Q: How can a nanobody grip a surface where greasy side chains lie among both acidic and basic ones? That is the problem posed by this MerR HTH family regulatory protein from an unclassified Streptomyces.

The target, possibly a single domain: MDLSDLQSRLWTAQEAAEAAGVEPNTVRNWKYRGHLPQARTESGRPMTTPAGQPLFRATDVIRAERTTRARARRTYGMPATTTV

The starting nanobody: QVQLVESGGGLVQAGGSLRLSCVVSGSIFDYLSIGWYRQAPGKQRELVAAIVGVGVIEYVDSVKGRFTISKDNAKKTVYLQMNSLKPEDTADYFCNLQPLDPLEPQVWGQGTQVTVSS

Co-folded model of the target and the binder:
């Protein structure tokens, strides 16, 4: 087992969610909101699975998780609604 | 700069247990992976266990079920609990951190020797 390919490792949204400790929809939302770029080839073509699902670089997924977690902690403070 | 300091190695009889610690110091605790490698005499250094991202854990097959990697973020420490030790686990054990930024070099500790006697 060798981690030398970890810098180039590619994940589907499902795999990224498992690695980041979130649901797959959260990973897709990161992509939609611009926090997580889809991986690209050296020629700039978006990378996908054969079935067409977007692929993400492991390093970008971890970076997106760290960025989103930090922002969520700083913006917390919403008051509770009244019970009923 | 990030520095890694290992401790907890030593001599133990086969079947025994040890816990290794790796304390991470410096300005950054963001990493792609952090974990343990080992190098036995005459062999190449091999990955033993690693934490990737926030919680993906990988083990080499020969230690599955016997070794457990864990971390304590408050103490900036990574542990390797080694149970049911065998003579073939004898090696120098190194903590390794791969930074999240691919332009930053990986960081190694100085190592801690584990010797398992039969």
């Amino acid at each position: 087992m060798d981690l030398s390919d970890l810098q180039s490792r590619l994940w589907t949204a499902q795999e990224a969610a498992e690695a980041a400790g979130v649901e797959p929809n959260t990973v897709r939302n990161w992509k939609y909101r611009g926090h997580l770029p889809q991986a690209r080839t050296e020629s700039g073509r978006p990378m996908t699975t054969p079935a067409g699902q977007p692929l993400f670089r492991a390093t970008d997924v971890i970076r997106a998780e760290r960025t989103t977690r930090a922002r969520a902690r700083r913006t917390y403070g919403m008051p509770a609604t009244t019970t009923v | 700069q990030v520095q890694l300091v290992e401790s907890g190695g030593g001599l133990v009889q086969a079947g025994g247990s040890l816990r290794l610690s790796c304390v991470v110091s410096g300005s950054i605790f963001d990493y792609l992976s952090i974990g343990w490698y080992r190098q036995a005499p005459g062999k190449q250094r091999e990955l033993v266990a690693a934490i990737v991202g926030v919680g993906v854990i990988e083990y080499v097959d020969s230690v599955k079920g016997r070794f457990t990697i864990s971390k304590d973020n408050a103490k900036k420490t990574v542990y390797l609990q080694m149970n049911s030790l065998k003579p073939e686990d004898t090696a120098d054990y190194f903590c390794n951190l791969q930074p999240l930024d691919p332009l930053e070099p990986q960081v190694w500790g100085q190592g801690t020797q584990v010797t398992v006697s039969s």

A: It has to cover the nonpolar parts without leaving charges poorly paired. Every structure and binding outcome here is calculated, and none is measured. Numbering runs sequentially along each chain, without an antibody scheme.

At the start, the binder's L32 in CDR1 and L100 in CDR3 cover the target's helical T59 and I62. Valines in CDR2 lie along the target's E18 to A20, and the binder's D30 and E58 pair with the target's R66 and R9.

Q: The first round brings the mutations Y31I in CDR1 and L100F in CDR3. What happens?

A: The pair is predicted to bind worse. The binder's Y31 only grazes the target, while L100 rests against the target's T59, I62 and R63. The variant cannot be placed reliably, so the cause is unclear. The start remains the working design.

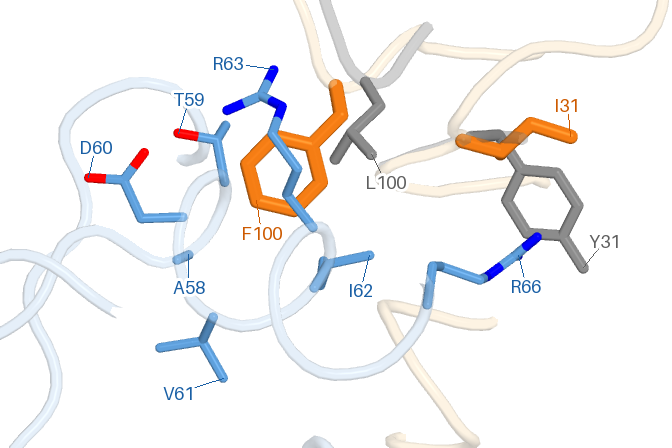
L100F and Y31I are overlaid on the earlier pose near the target's T59, I62 and R63, with old side chains gray, new ones orange and target residues blue. Only one of the repeated predictions is pictured each time, with dashes for its possible hydrogen bonds; only those that persist from model to model count as bonds in the text.

Q: What about L32V, with A50Y in CDR2?

A: The calculation disfavors it, and its position is uncertain. Valine may be too short to span the target's L6, Q7, T59 and I62 as leucine does. Tyrosine also adds bulk where alanine brushes the target's L3.

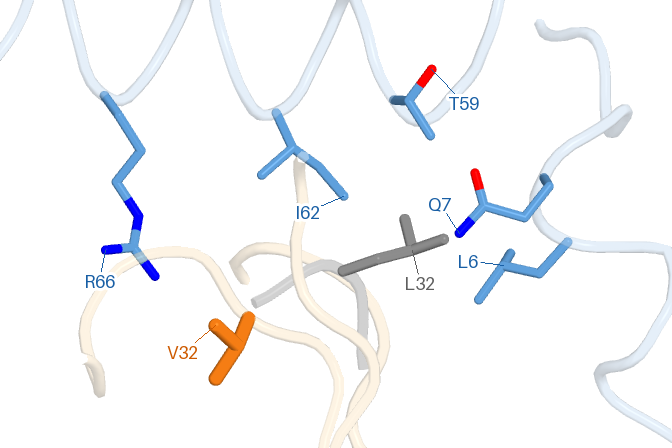
L32V is overlaid on the earlier pose beside the target's L6, Q7, T59 and I62.

Q: And V54Y in CDR2 with P102H in CDR3?

A: This is predicted to bind worse. V54 sits against the target's A20 and E65, and P102 skims its Q7 and R63. No dependable arrangement emerges to show what the replacements do.

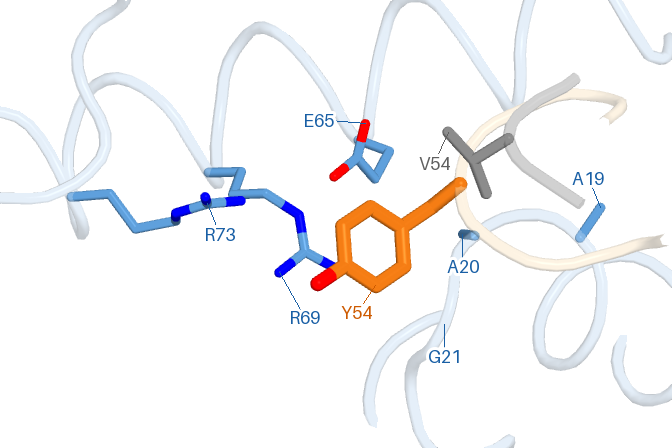
V54Y is shown near the target's A20, E65 and R69.

Q: How do V52L, V54R, G55Y and V56R, all in CDR2, fare?

A: They are favored by the calculation and enter the working design. L52 keeps the target's L6 and adds W11. R56 forms salt bridges with the target's E15 and E18, which valine cannot do. R54 and Y55 make backbone hydrogen bonds with the target's A19, although R54 comes near the like charge of R69. Charge pairing plausibly helps, but no mutation is tested alone.

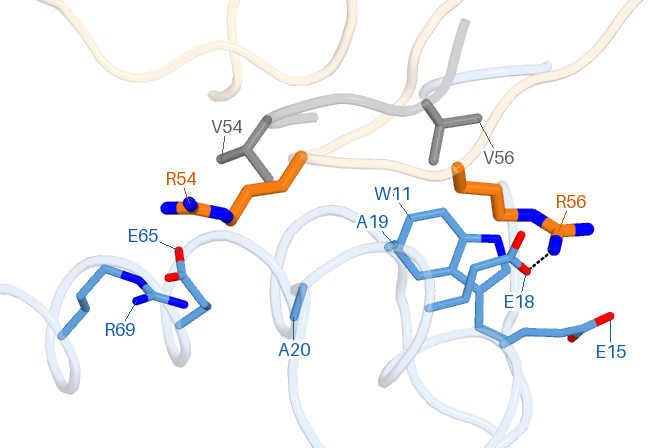
V54R and V56R are shown with the target's W11, E15, E18, A19 and R69.

Q: Next come F29M in CDR1 and Q98D in CDR3.

A: The variant is predicted to bind better, and both are kept. Q98 simply leans on the target's Q7, whereas D98 also hydrogen bonds to it, a possible source of the gain. Neither residue at 29 touches the target steadily.

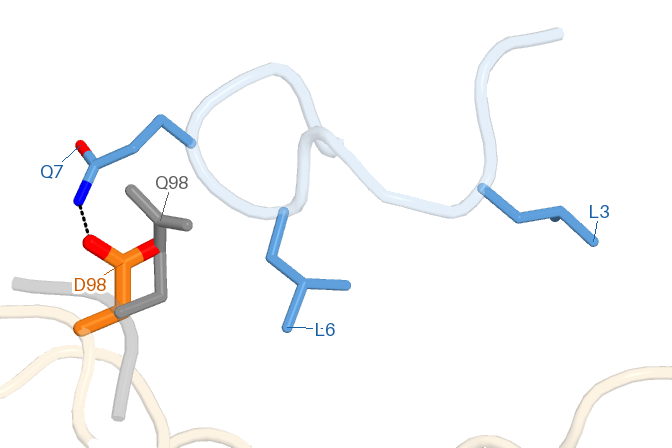
Q98D is shown beside the target's L3, L6 and Q7.

Q: What do Y31W and Y55N do?

A: They are disfavored by the calculation. Unlike the glancing tyrosine, W31 engages the target's A19, A20 and I62. N55 trades contacts with A19, G21 and V84 for E18. The binder shifts, and its D30 loses the salt bridge to R66, which may outweigh the additions.

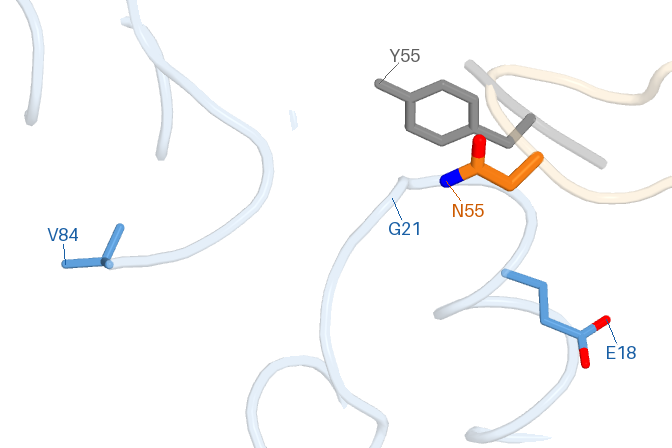
Y55N is shown with the target's E18, G21 and V84.

Q: And S33P in CDR1 together with L100F?

A: Predicted binding is far worse, with no trustworthy placement. S33 hardly meets the target's L6, but proline could distort the loop. Phenylalanine may also fit poorly where leucine meets the target's helix.

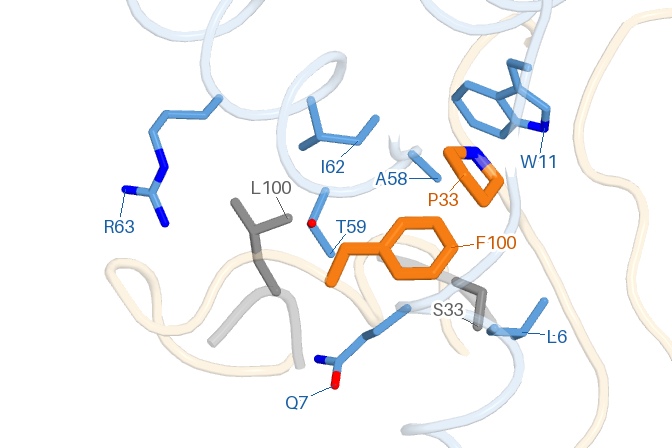
L100F and S33P are shown near the target's L6, T59, I62 and R63.

Q: What of D30N, Y31E, R54G and P99L?

A: The calculation strongly disfavors the set and cannot settle its position. In the working design, D30 pairs with the target's R66, R54 now pairs with E65, and P99's backbone bonds to Q7. Removing both charges could be costly, though four mutations blur the cause.

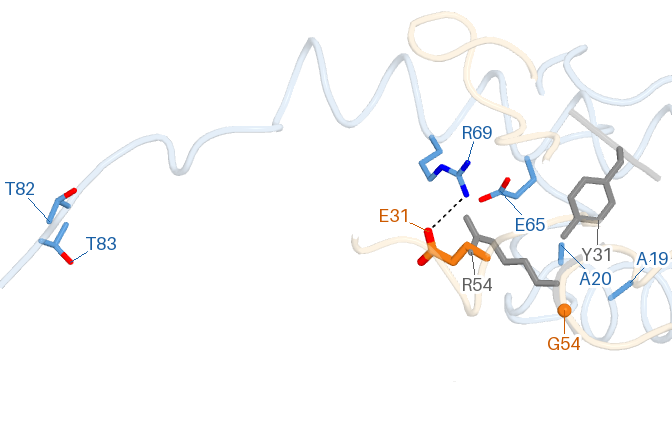
R54G and Y31E are shown near the target's A19, A20, E65 and R69.

Q: Suppose the mutations are R54I and R56Y.

A: That variant is predicted to bind worse. The binder moves, yet I54 keeps the backbone bond to the target's A19, and Y56 still touches W11, E15 and A19. The salt bridges to E15, E18 and E65 vanish, suggesting that covering this acidic area is less useful than pairing with it.

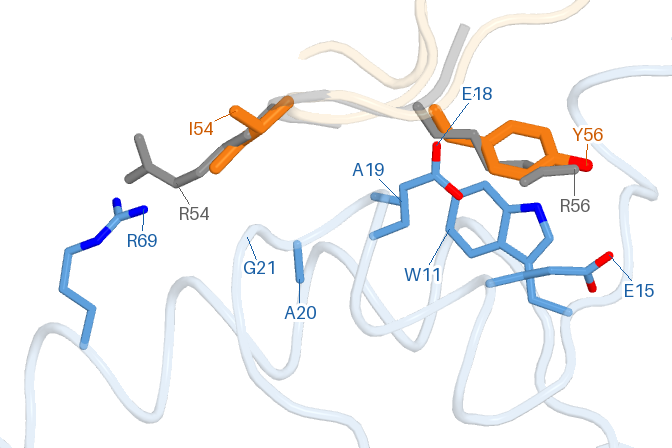
R54I and R56Y are shown with the target's W11, E15, E18 and A19.

Q: How does G53D in CDR2 with R54T turn out?

A: It is heavily disfavored, and the modelled placement is unreliable. G53 lies close to the target's A19 and I62, a nonpolar setting that may not accept aspartate. Threonine also gives up arginine's charge.

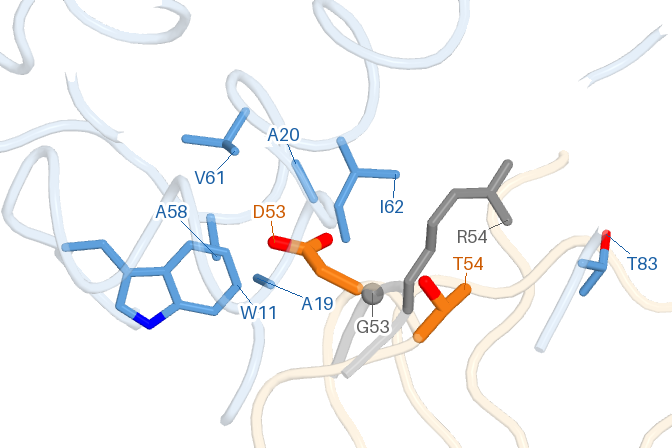
R54T and G53D are overlaid on the earlier pose near the target's A19, A20 and I62.

Q: Now take D30E, L32Y, R56Y and L100D.

A: Together they are predicted to bind far worse, with no clear docking position. They lengthen the acid facing the target's R66, remove the partner of E15 and E18, and put polar groups where two leucines cover T59 and I62. Any of these could matter.

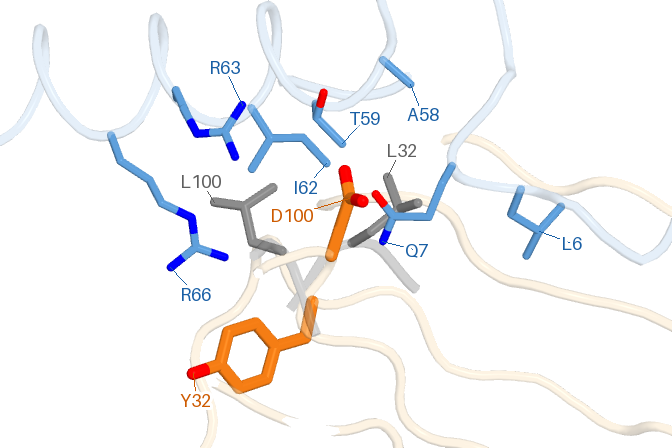
L32Y and L100D are overlaid on the earlier pose by the target's L6, T59, I62 and R63.

Q: And L32Y with R54Y?

A: The calculation puts this far below the working design. The binder shifts, and Y32 keeps only the target's I62, losing L6, Q7, A58 and T59. Its hydroxyl may suit that patch poorly. Y54 holds the backbone bond to A19 but cannot form the salt bridge to E65.

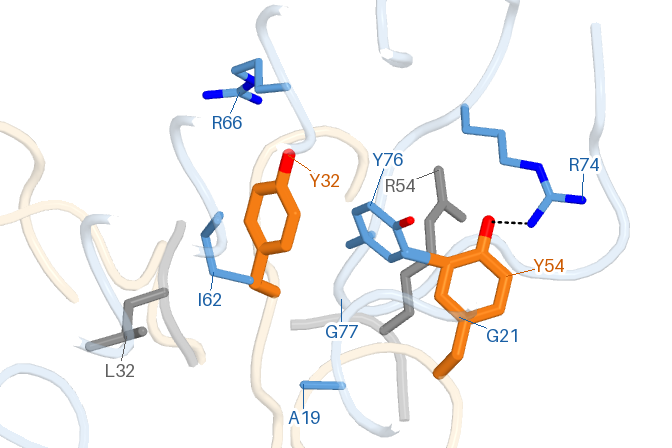
R54Y and L32Y are shown with the target's A19, G21, I62 and R66.

Q: What follows from G53L and P102K?

A: The variant is predicted to bind far worse, and its orientation is unresolved. Both original residues touch the target only lightly. Leucine may crowd the target's A19 and I62, while lysine could put positive charge near R63.

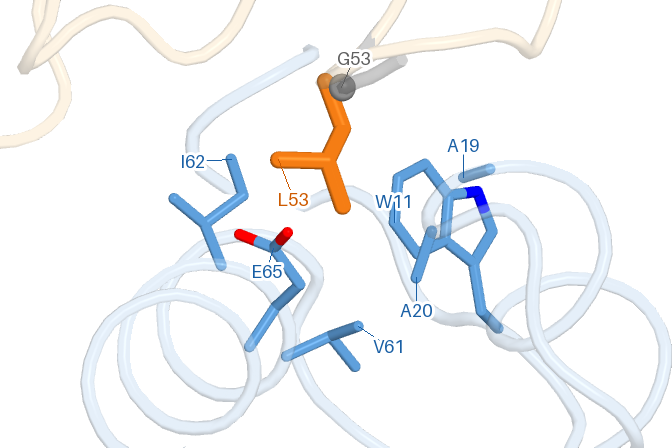
G53L is shown near the target's A19, A20 and I62.

Q: How about Y55D and R56L?

A: They are strongly disfavored, leaving no credible model of the complex. Y55's ring against the target's G21 and V84 is gone, as is R56's charge. An added acid near the target's E15 and E18 could compound that loss.

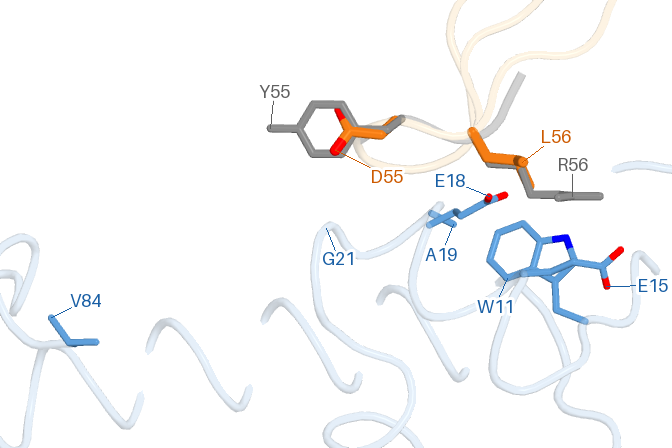
R56L and Y55D are shown with the target's E15, E18, G21 and V84.

Q: What happens with M29D and R54K?

A: These are predicted to bind better and join the working design. Lysine reproduces arginine's contacts with the target's A19, A20 and E65, and is likewise near R69. Position 29 still has no steady partner, and a few contacts elsewhere disappear, so the contacts do not explain the gain.

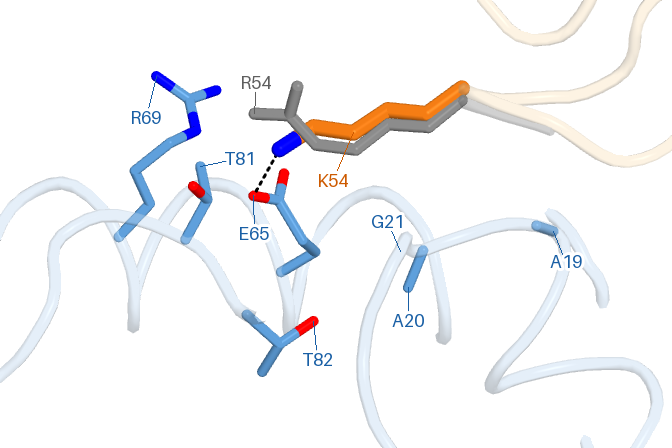
R54K is shown with the target's A19, A20, E65 and R69.

Q: And D30P, L52F, G53A and Y55F?

A: Far worse binding is predicted, without a reliable geometry. Proline removes the charge paired with the target's R66. The others add bulk by its L6, W11 and A19 and drop a hydroxyl from the ring beside G21. Their effects cannot be separated.

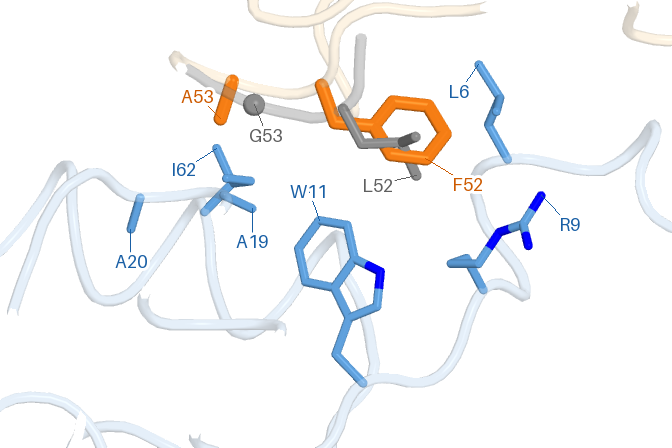
L52F and G53A are shown near the target's L6, W11, A19 and I62.

Q: What do Y31F and L32F give?

A: The calculation favors them, and both are carried forward. F32 keeps the target's L6, Q7, A58 and T59 and regains I62, which leucine no longer reaches. A ring without a hydroxyl seems to suit this patch, though F31, still peripheral, may contribute. The binder's D30 gains a salt bridge to R69, while K54 loses both its E65 pairing and its closeness to R69.

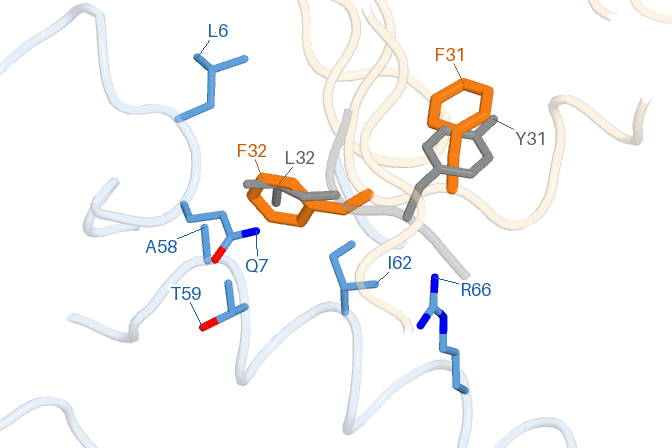
L32F and Y31F are shown with the target's L6, Q7, T59, I62 and R66.

Q: And K54L with D98S?

A: This pair is predicted to bind far worse. L54 retains the target's A19 and A20 but loses G21, and S98 drops the hydrogen bond to Q7. Despite new backbone bonds elsewhere, the binder's D30 loses R69 and its Y55 loses E18. Those polar losses may explain the decline.

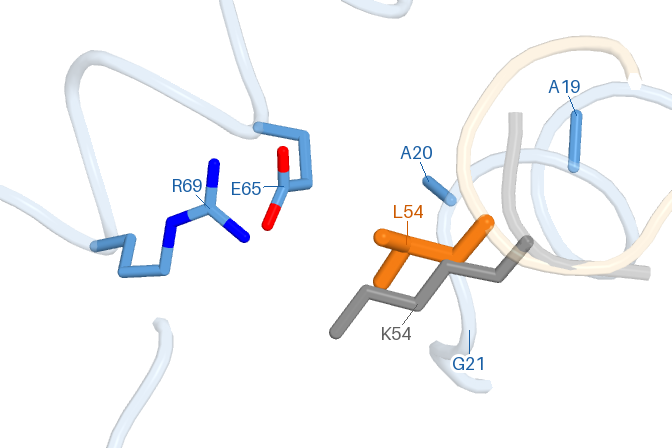
K54L is shown with the target's A19, A20 and G21.

Q: Which design is best overall?

A: The working design from round 17, carrying F29D, Y31F, L32F, V52L, V54K, G55Y, V56R and Q98D. It is predicted to bind far better than the start, with a confidently modelled interface.

Its sequence: QVQLVESGGGLVQAGGSLRLSCVVSGSIDDFFSIGWYRQAPGKQRELVAAILGKYRIEYVDSVKGRFTISKDNAKKTVYLQMNSLKPEDTADYFCNLDPLDPLEPQVWGQGTQVTVSS

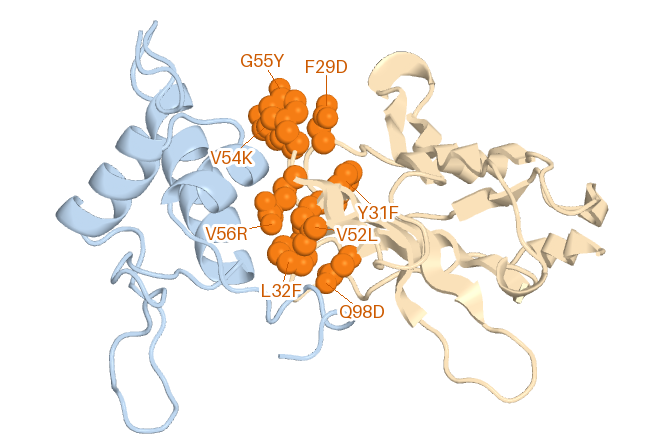
The final complex shows the target in pale blue and the binder in pale orange, with side chains that differ from the start as orange spheres.

Q: What does this target want from a binder?

A: The predictions favor nonpolar cover: phenylalanine at 32 across the target's L6 to I62 patch, leucine at 52 against L6 and W11, and leucine at 100 on the helix bearing T59 and R63. Around that they favor arginine at 56 for the target's E15 and E18, aspartate at 30 near R66 and R69, and aspartate at 98 for Q7. The binder's unchanged E58 pairs with R9. Lysine or arginine at 54 and tyrosine at 55 accompany backbone bonds to the target's E18 and A19.

They disfavor variants that put a side chain on G53, place valine or tyrosine at 32, replace D30 or L100, or remove the positive charge at 54 or 56. Because mutations always come in groups, each single-position preference remains an inference.